The starting design was an antibody Fv placed against a SpoVG family protein from the Microgenomates group, straddling a loop and a neighbouring helical stretch. All structures and effects described here were computed, and none came from an experiment.

Target sequence: MEMRDVKIKVFIKDKGNLIANANVSINTVLFSFVTIKGFQIWKSDRFNERLQEQVNITPPTKQTYGRYTPQVFFEDKNKWFELEQMVYDAFNTERQKGNSKPATEEVNIDDIPDNL

Starting Fv: VH: EVQLQESGPSLVKPSQTLSLTCSVTGDSIKYHAWSWIRKFPGNKLEYMGYIYNERNTKYHPSLKSRISITRDTSKNQHYLQLSSVTTEDTATYYCANGNRGYWGEGTLVTVSA VL: DIVLTQSPATLSVTPGDSVSLSCRASQSDDIPIHWYQQKSHESPRLLIKYVSLRQSGIPSRFSGSGSGTDFTLSINSVETEDFGMYFCQQYDETPYTFGGGTKLEIK

Here is the predicted structure of the unmutated complex.
Amino acid sequence: MEMRDVKIKVFIKDKGNLIANANVSINTVLFSFVTIKGFQIWKSDRFNERLQEQVNITPPTKQTYGRYTPQVFFEDKNKWFELEQMVYDAFNTERQKGNSKPATEEVNIDDIPDNL
Amino acid sequence: EVQLQESGPSLVKPSQTLSLTCSVTGDSIKYHAWSWIRKFPGNKLEYMGYIYNERNTKYHPSLKSRISITRDTSKNQHYLQLSSVTTEDTATYYCANGNRGYWGEGTLVTVSA
Amino acid sequence: DIVLTQSPATLSVTPGDSVSLSCRASQSDDIPIHWYQQKSHESPRLLIKYVSLRQSGIPSRFSGSGSGTDFTLSINSVETEDFGMYFCQQYDETPYTFGGGTKLEIK
Repeated sequence: MEMRDVKIKVFIKDKGNLIANANVSINTVLFSFVTIKGFQIWKSDRFNERLQEQVNITPPTKQTYGRYTPQVFFEDKNKWFELEQMVYDAFNTERQKGNSKPATEEVNIDDIPDNL
Repeated sequence: EVQLQESGPSLVKPSQTLSLTCSVTGDSIKYHAWSWIRKFPGNKLEYMGYIYNERNTKYHPSLKSRISITRDTSKNQHYLQLSSVTTEDTATYYCANGNRGYWGEGTLVTVSA
Repeated sequence: DIVLTQSPATLSVTPGDSVSLSCRASQSDDIPIHWYQQKSHESPRLLIKYVSLRQSGIPSRFSGSGSGTDFTLSINSVETEDFGMYFCQQYDETPYTFGGGTKLEIK
């Protein structure tokens, strides 16, 4: 799988445990790019070893009777892990656009330790 | 662009504590886990451990009570301390966010009397 | 601990040859394997994640495959800049481990 075969658009959410949504477009042999909307990035209390981050990424779900049912299933778990990583990388890039000034470039007096 | 740079002494005596600093630019260390890896003579790599935050660190079992990985998010730095070193700890030490492909240049630390 | 066994230890080839480097995992859990290149005096360079996902900027002559416990890094038509060490890695389960490496050298 090559990076140009997948396009990802991330939408940051600043509320609650759902911290972003993502739309994933995959270049298919038969239909060219197919877009799957509604991938979810959740804040998690569990460390995700694959992503080295405390997030949970899920395919789109449908809520029926208060239960969330996945609408997309990936038969090969390693292919899912590849896509999961791509979604995370796009999310990480997008969330850092709002944090464009590193601490070392914009020093606030209140942020400087007394022992410097 | 994300850059990592190790700093610290290149020579440490047996029984002392090895202390290294990783300075990160282009990314905030408050996100993701940040790790230390070392390369022994003979090209063997060992994943030493990571820090995600002050309550979530993980260390290689063989290094358990000798290793400490800490961070200072205001300086965007993370640190390795390895106590009671022996000549077997001679290696090139890297700081990394390896699952994203970011590595420091590495620093050779020699443990010698 | 998950042990990764790489073979061969050394692979001597002429530029233009196609080669395959093996990584075998000690457990049959079908864990994802990642591949690094390390040239002399350089840091490791991430080539492939999750068995087959080639990273940005990595030439298409590099590809990964495998399942179960057996994984392969393939280099189609080796170029002179490809000589160096190659490592497989897992970080699915702590302690995270690397393979022992394969040295790709000029014949």

Numbering runs sequentially along each chain, with H: and L: marking the binder's heavy and light chains. The target's loop, from Phe47 to Gln54, was met by H:Ala33, H:Tyr50, H:Tyr52, H:Asn99, L:Tyr91 and L:Tyr96. Along the helical stretch, CDR-L1 and CDR-L2 covered target Lys77 to Met86, while CDR-H1 reached target Tyr88 to Gln96. The starting design served as the first lead.

The first mutant was L:D30Y, and predicted binding decreased. L:Asp30 in CDR-L1 had packed against target Lys77 and hydrogen-bonded to it through the backbone. Tyrosine lost both contacts and only grazed target Asn78, suggesting that a small acidic residue suited this lysine better than a bulky ring.

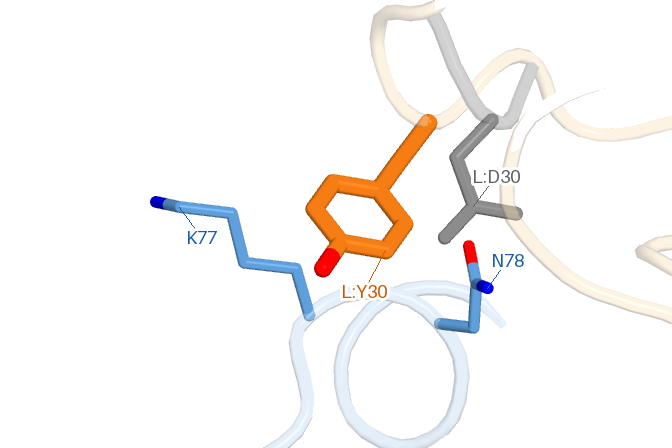
L:D30Y near target Lys77 and Asn78, with the old side chain in gray, the new one in orange and target residues in blue. Only one of the repeated predictions is pictured each time, with dashes for its possible hydrogen bonds; the text counts only contacts that most of the models share.

H:Y52D/L:L53D was predicted to weaken binding greatly. H:Tyr52 had lain against target Phe47, Glu53 and Gln54, hydrogen-bonding to the latter two, and L:Leu53 had touched target Glu82 and Met86. The mutant could not be placed reliably, so its contacts were unknown. Losing the ring and putting an acid near target Glu53 was a plausible cause, but the substitutions were not separated.

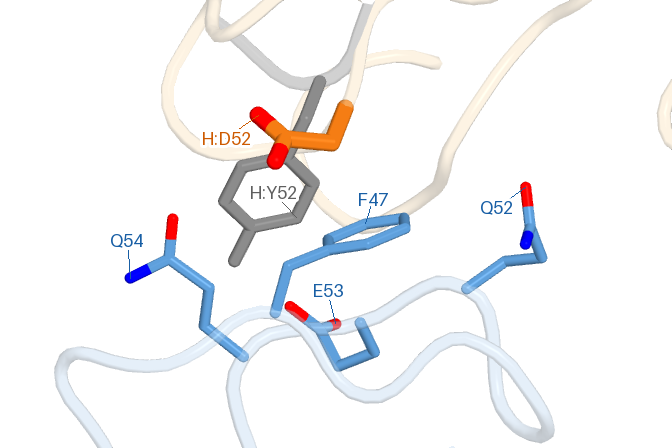
H:Y52D, laid onto the earlier design's pose, with target Phe47, Gln52, Glu53 and Gln54.

H:R100F/L:D29G/L:Y50R seemed to hurt modelled binding badly, and again no trustworthy pose emerged. H:Arg100 and L:Asp29 had been marginal, whereas L:Tyr50 in CDR-L2 had packed against target Arg50, Phe81, Glu82 and Gln85. That made it the main suspect, since an arginine there would give up the ring and bring a positive charge toward target Arg50.

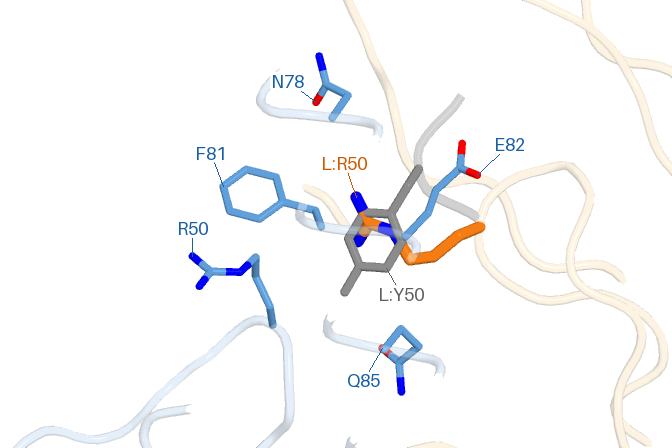
L:Y50R with target Arg50, Asn78, Phe81, Glu82 and Gln85.

With H:Y50R, the Fv was expected to bind more tightly. In this CDR-H2 position, tyrosine had simply packed on target Phe47. Arginine kept that packing and added a salt bridge to target Glu49. Its long side chain apparently served both the aromatic and the acidic neighbour, outweighing a few contacts lost elsewhere. This mutant became the current lead.

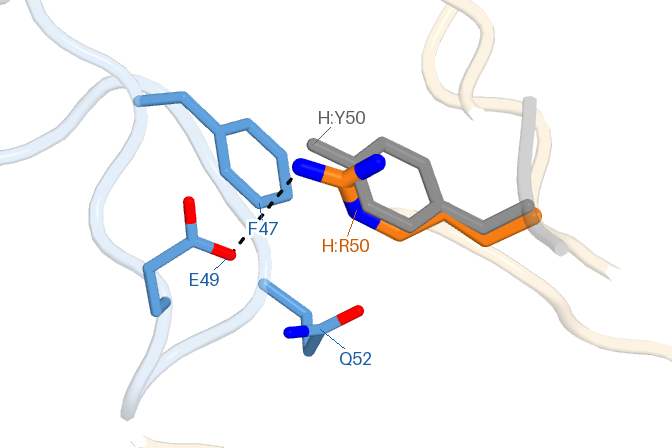
H:Y50R with target Phe47, Glu49 and Gln52.

The predicted effect of H:R50S on affinity was detrimental. Serine was too short to reach target Phe47 or Glu49 and only brushed target Gln52. H:Lys58 took over both the packing and the salt bridge, but evidently did not make up the loss, so the arginine stayed.

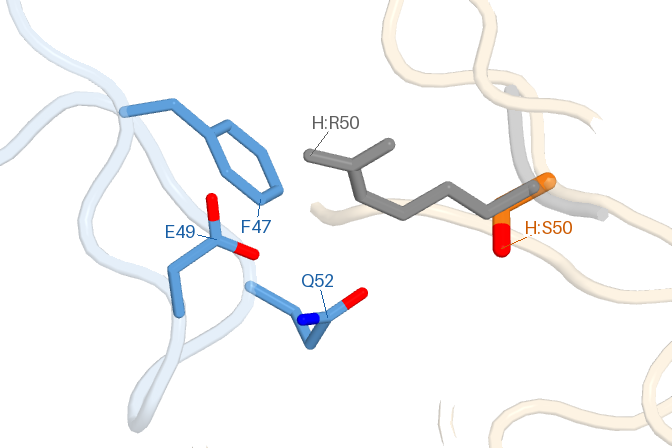
H:R50S with target Phe47, Glu49 and Gln52.

L:Y91K came out as a computed step back from the current lead. L:Tyr91 in CDR-L3 had packed against target Arg50, while lysine made only glancing contact with target Glu49 and Gln52. L:Tyr50 also lost its packing on that arginine. A ring probably made a better partner for it than another positive charge.

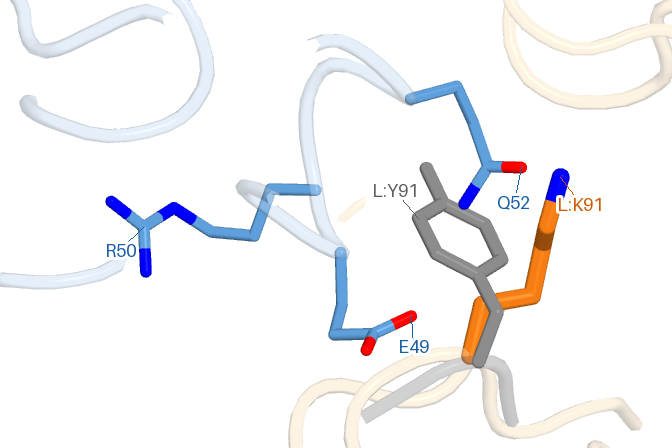
L:Y91K with target Glu49, Arg50 and Gln52.

For H:H32Q/L:L53A, predicted binding increased. H:His32 in CDR-H1 had packed on target Tyr88 and Asn92 but, in the current lead, hydrogen-bonded only to Tyr88. Glutamine, whose amide can both donate and accept, bonded to both. The alanine at L:53 kept contact with target Glu82 and gave up target Lys79. The extra hydrogen bond may have helped, though neither substitution was tested alone. Both were carried forward.

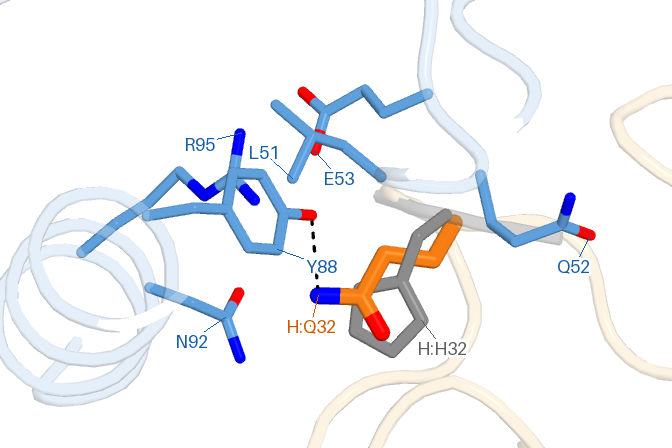
H:H32Q with target Leu51, Gln52, Glu53, Tyr88, Asn92 and Arg95.

L:R54N/L:T94K/L:Y96L was calculated to weaken binding sharply. L:Tyr96 in CDR-L3 had packed on and hydrogen-bonded to target Glu49 and Gln52, and leucine kept no steady contact. The salt bridge from L:Arg54 to target Glu2 also went. L:Lys94 formed a new one with target Glu49, but it did not offset the losses, of which the tyrosine looked the most serious.

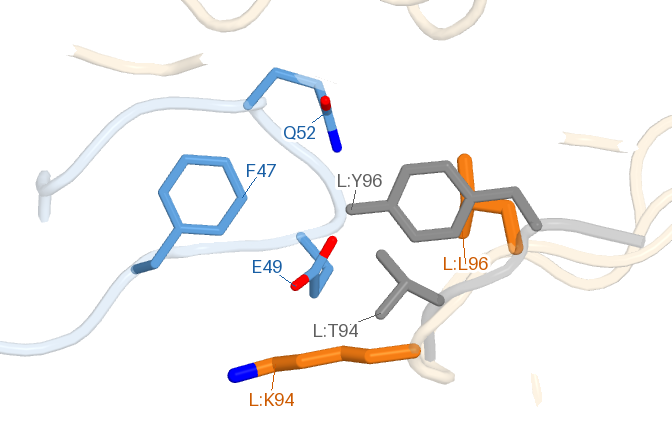
L:Y96L and L:T94K with target Phe47, Glu49 and Gln52.

H:S28N/L:P32L/L:Y50F appeared to hurt binding in the model. Phenylalanine at L:50 still packed on target Arg50 and Phe81, but lacked the hydroxyl to bond with target Gln85 and no longer packed on that residue or on target Glu82. H:Asn28 lost the backbone hydrogen bond to target Gln96. L:Leu32 added contact with target Arg50, apparently too little to compensate.

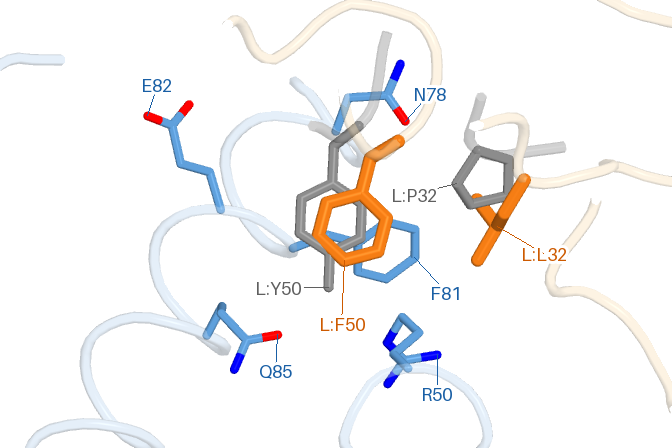
L:Y50F and L:P32L with target Arg50, Asn78, Phe81, Glu82 and Gln85.

Carrying H:Q32E/H:Y52H/H:N56F, the Fv was expected to bind about as before. Histidine at H:52 preserved the tyrosine's packing on target Phe47, Glu53 and Gln54 and added a hydrogen bond to Gln54. H:Phe56 gained packing on target Phe47 and Gln54, while H:Glu32 held target Asn92 but let go of target Tyr88. Gains and losses may have cancelled, and the current lead was kept.

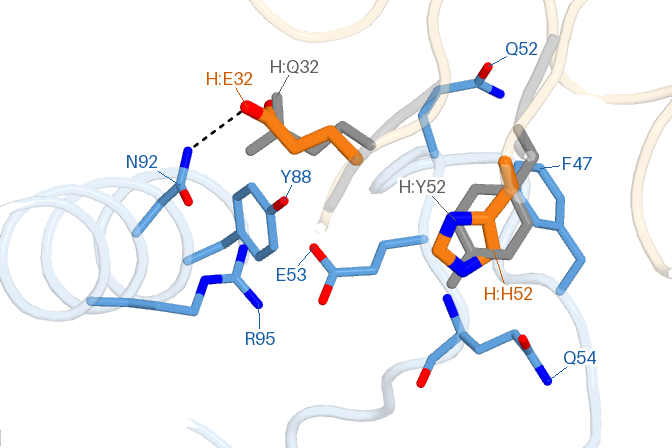
H:Y52H and H:Q32E with target Phe47, Gln52, Glu53, Gln54, Tyr88, Asn92 and Arg95.

H:Y31D/L:Y50F/L:Y96F had an unfavourable effect on predicted affinity. Aspartate at H:31 lost the tyrosine's packing on target Arg95 and Gln96. Both phenylalanines still touched the target, but L:Phe50 could not hydrogen-bond to target Gln85, nor L:Phe96 to target Glu49 and Gln52. This hinted that the hydroxyls mattered, although the ring lost from H:31 could also have been responsible.

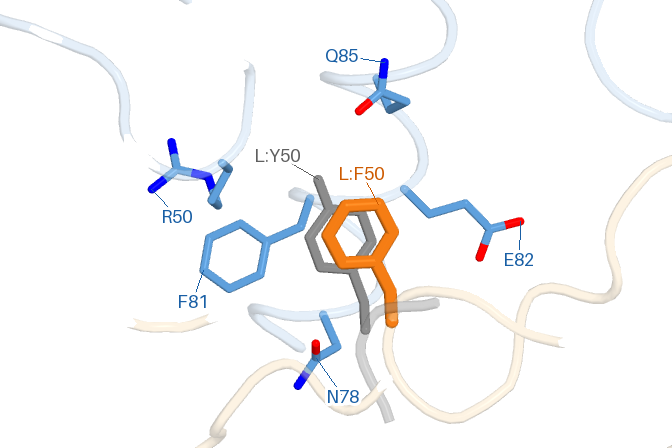
L:Y50F with target Arg50, Asn78, Phe81, Glu82 and Gln85.

H:D27H was computed to be roughly level with the current lead. Like the aspartate, histidine hydrogen-bonded to target Asn92 and packed on target Gln96, and it added a bond to Gln96. Elsewhere, H:Arg100 gained a salt bridge to target Asp89 and H:Gln32 lost its bond to target Asn92. This edge of CDR-H1 seemed to accept either polar residue, and the aspartate was retained.

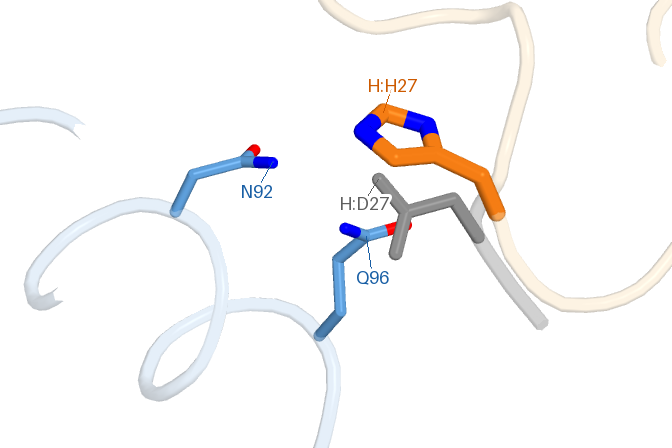
H:D27H with target Asn92 and Gln96.

For H:D27L/H:S28Q/L:Y50G, predicted binding fell. Glycine at L:50 removed all the packing on target Arg50, Phe81, Glu82 and Gln85, leaving a faint touch on target Asn78. H:Leu27 and H:Gln28 both packed on target Gln96, but leucine could not keep the hydrogen bond to target Asn92. The missing ring was the likeliest cause.

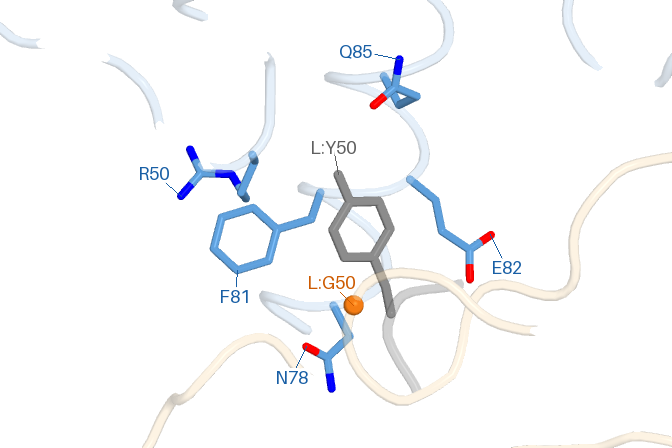
L:Y50G with target Arg50, Asn78, Phe81, Glu82 and Gln85.

H:N99T/L:Y91D/L:Y96L was predicted to weaken binding. H:Asn99 in CDR-H3 had hydrogen-bonded to the backbone of target Arg50, and threonine merely skimmed the loop. L:Asp91 touched target Arg50 without forming a salt bridge, and L:Leu96 again failed to replace the tyrosine's bonds to target Glu49 and Gln52. With all three changes facing the same loop, the blame could not be divided.

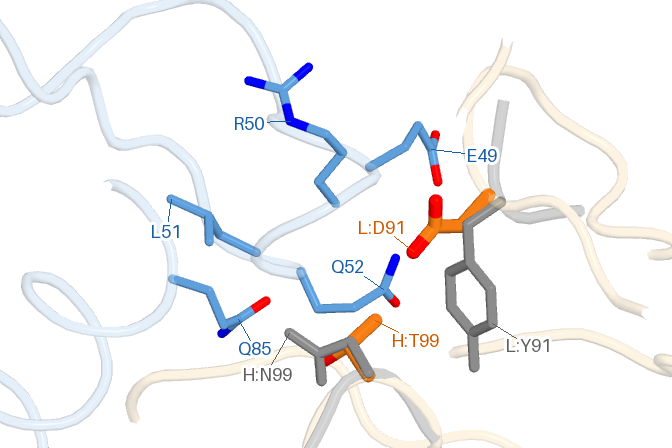
H:N99T and L:Y91D with target Glu49, Arg50, Leu51, Gln52 and Gln85.

H:S28T/L:R54L seemed to matter little for modelled binding and was not adopted. Threonine lost the backbone hydrogen bond to target Gln96, and leucine lost the salt bridge to target Glu2. Either these peripheral contacts were worth little, or new packing on target Arg50, Gln52 and Lys77 balanced them.

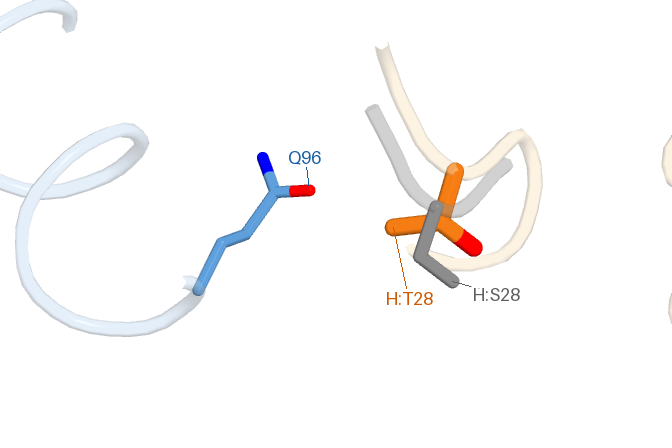
H:S28T with target Gln96.

With H:S28T/L:A53D/L:E93K, the Fv was expected to bind more tightly, and this mutant became the current lead. The substituted residues' own contacts did not explain why. H:Thr28 hardly reached target Gln96, L:93 had no steady contact before or after, and L:Asp53 sat against the like charge of target Glu82. The gain may have been indirect, as H:Gln32 traded its bond to target Asn92 for contacts with target Leu51 and Gln52, and H:Asn56 bonded to target Gln54. Since an aspartate at L:53 was tolerated here, H:Y52D looked more likely to have caused the earlier loss of a reliable pose.

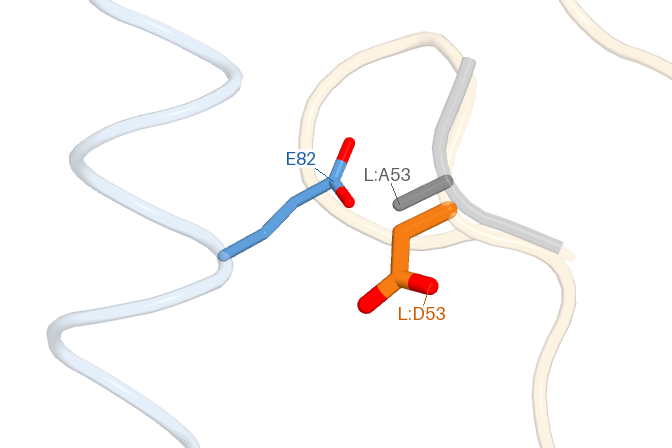
L:A53D with target Glu82.

L:R54L on its own had no appreciable effect on predicted affinity. In the current lead, L:Arg54 no longer held the target steadily, and leucine did not either. This supported the view that the position was peripheral, and the arginine was left in place.

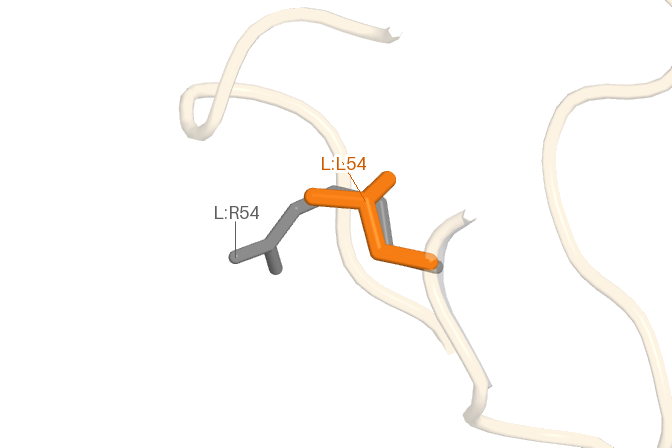
L:R54L, with no target residue close enough to be drawn.

L:I33V was computed to be about even with the current lead and was not kept. Neither side chain at this CDR-L1 position made steady contact with the target, so trimming a methyl group had little to act on.

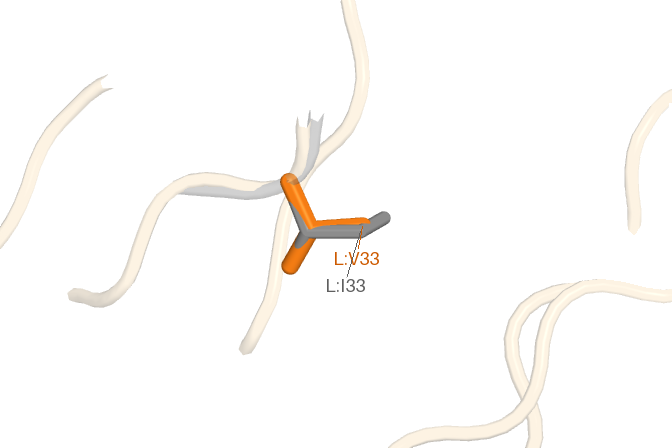
L:I33V, with the old binder laid onto the new pose and no target residue close enough to be drawn.

The best design overall therefore carried H:S28T/H:H32Q/H:Y50R/L:L53D/L:E93K. It was predicted to bind far better than the start, with a confidently modelled interface.

Final Fv: VH: EVQLQESGPSLVKPSQTLSLTCSVTGDTIKYQAWSWIRKFPGNKLEYMGRIYNERNTKYHPSLKSRISITRDTSKNQHYLQLSSVTTEDTATYYCANGNRGYWGEGTLVTVSA VL: DIVLTQSPATLSVTPGDSVSLSCRASQSDDIPIHWYQQKSHESPRLLIKYVSDRQSGIPSRFSGSGSGTDFTLSINSVETEDFGMYFCQQYDKTPYTFGGGTKLEIK

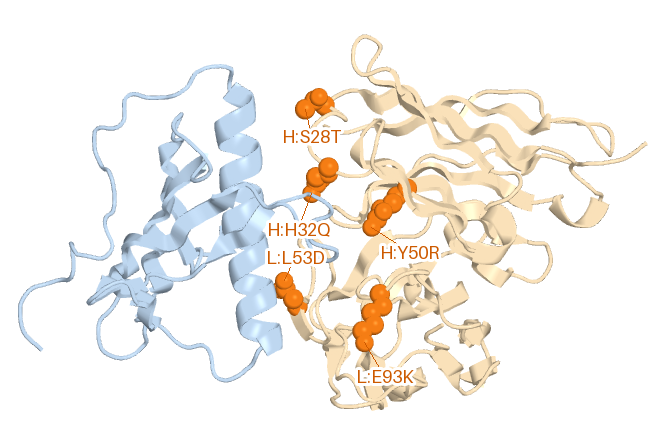
The whole final complex, with the target in pale blue, the binder in pale orange and side chains that differ from the start as orange spheres.

Taken together, the predictions favoured a binder that gripped the target's loop from several sides. The clearest preference was for arginine at H:50, long enough to pack on target Phe47 and pair with target Glu49. Around it, the predictions favoured a ring at H:52 (tyrosine, or possibly histidine), tyrosine at L:91 against target Arg50, and tyrosine at L:96 for hydrogen bonds to target Glu49 and Gln52. H:Ala33 and H:Asn99 supplied hydrogen bonds to the loop's backbone.

On the helical side, they favoured tyrosine at L:50 against target Phe81, Glu82 and Gln85, aspartate at L:30 beside target Lys77, glutamine at H:32 by target Tyr88, and tyrosine at H:31 on target Arg95 and Gln96. The cases for H:31, H:32, H:52, L:50 and L:96 rested on combined substitutions and were less certain. H:27, H:28, L:33, L:53 and L:54 appeared more forgiving.

The changes to avoid, by these predictions, were shortening H:50, putting a bulky ring at L:30, swapping the contacting tyrosines of the final design for charged or non-aromatic residues, and probably removing the hydroxyls at L:50 and L:96.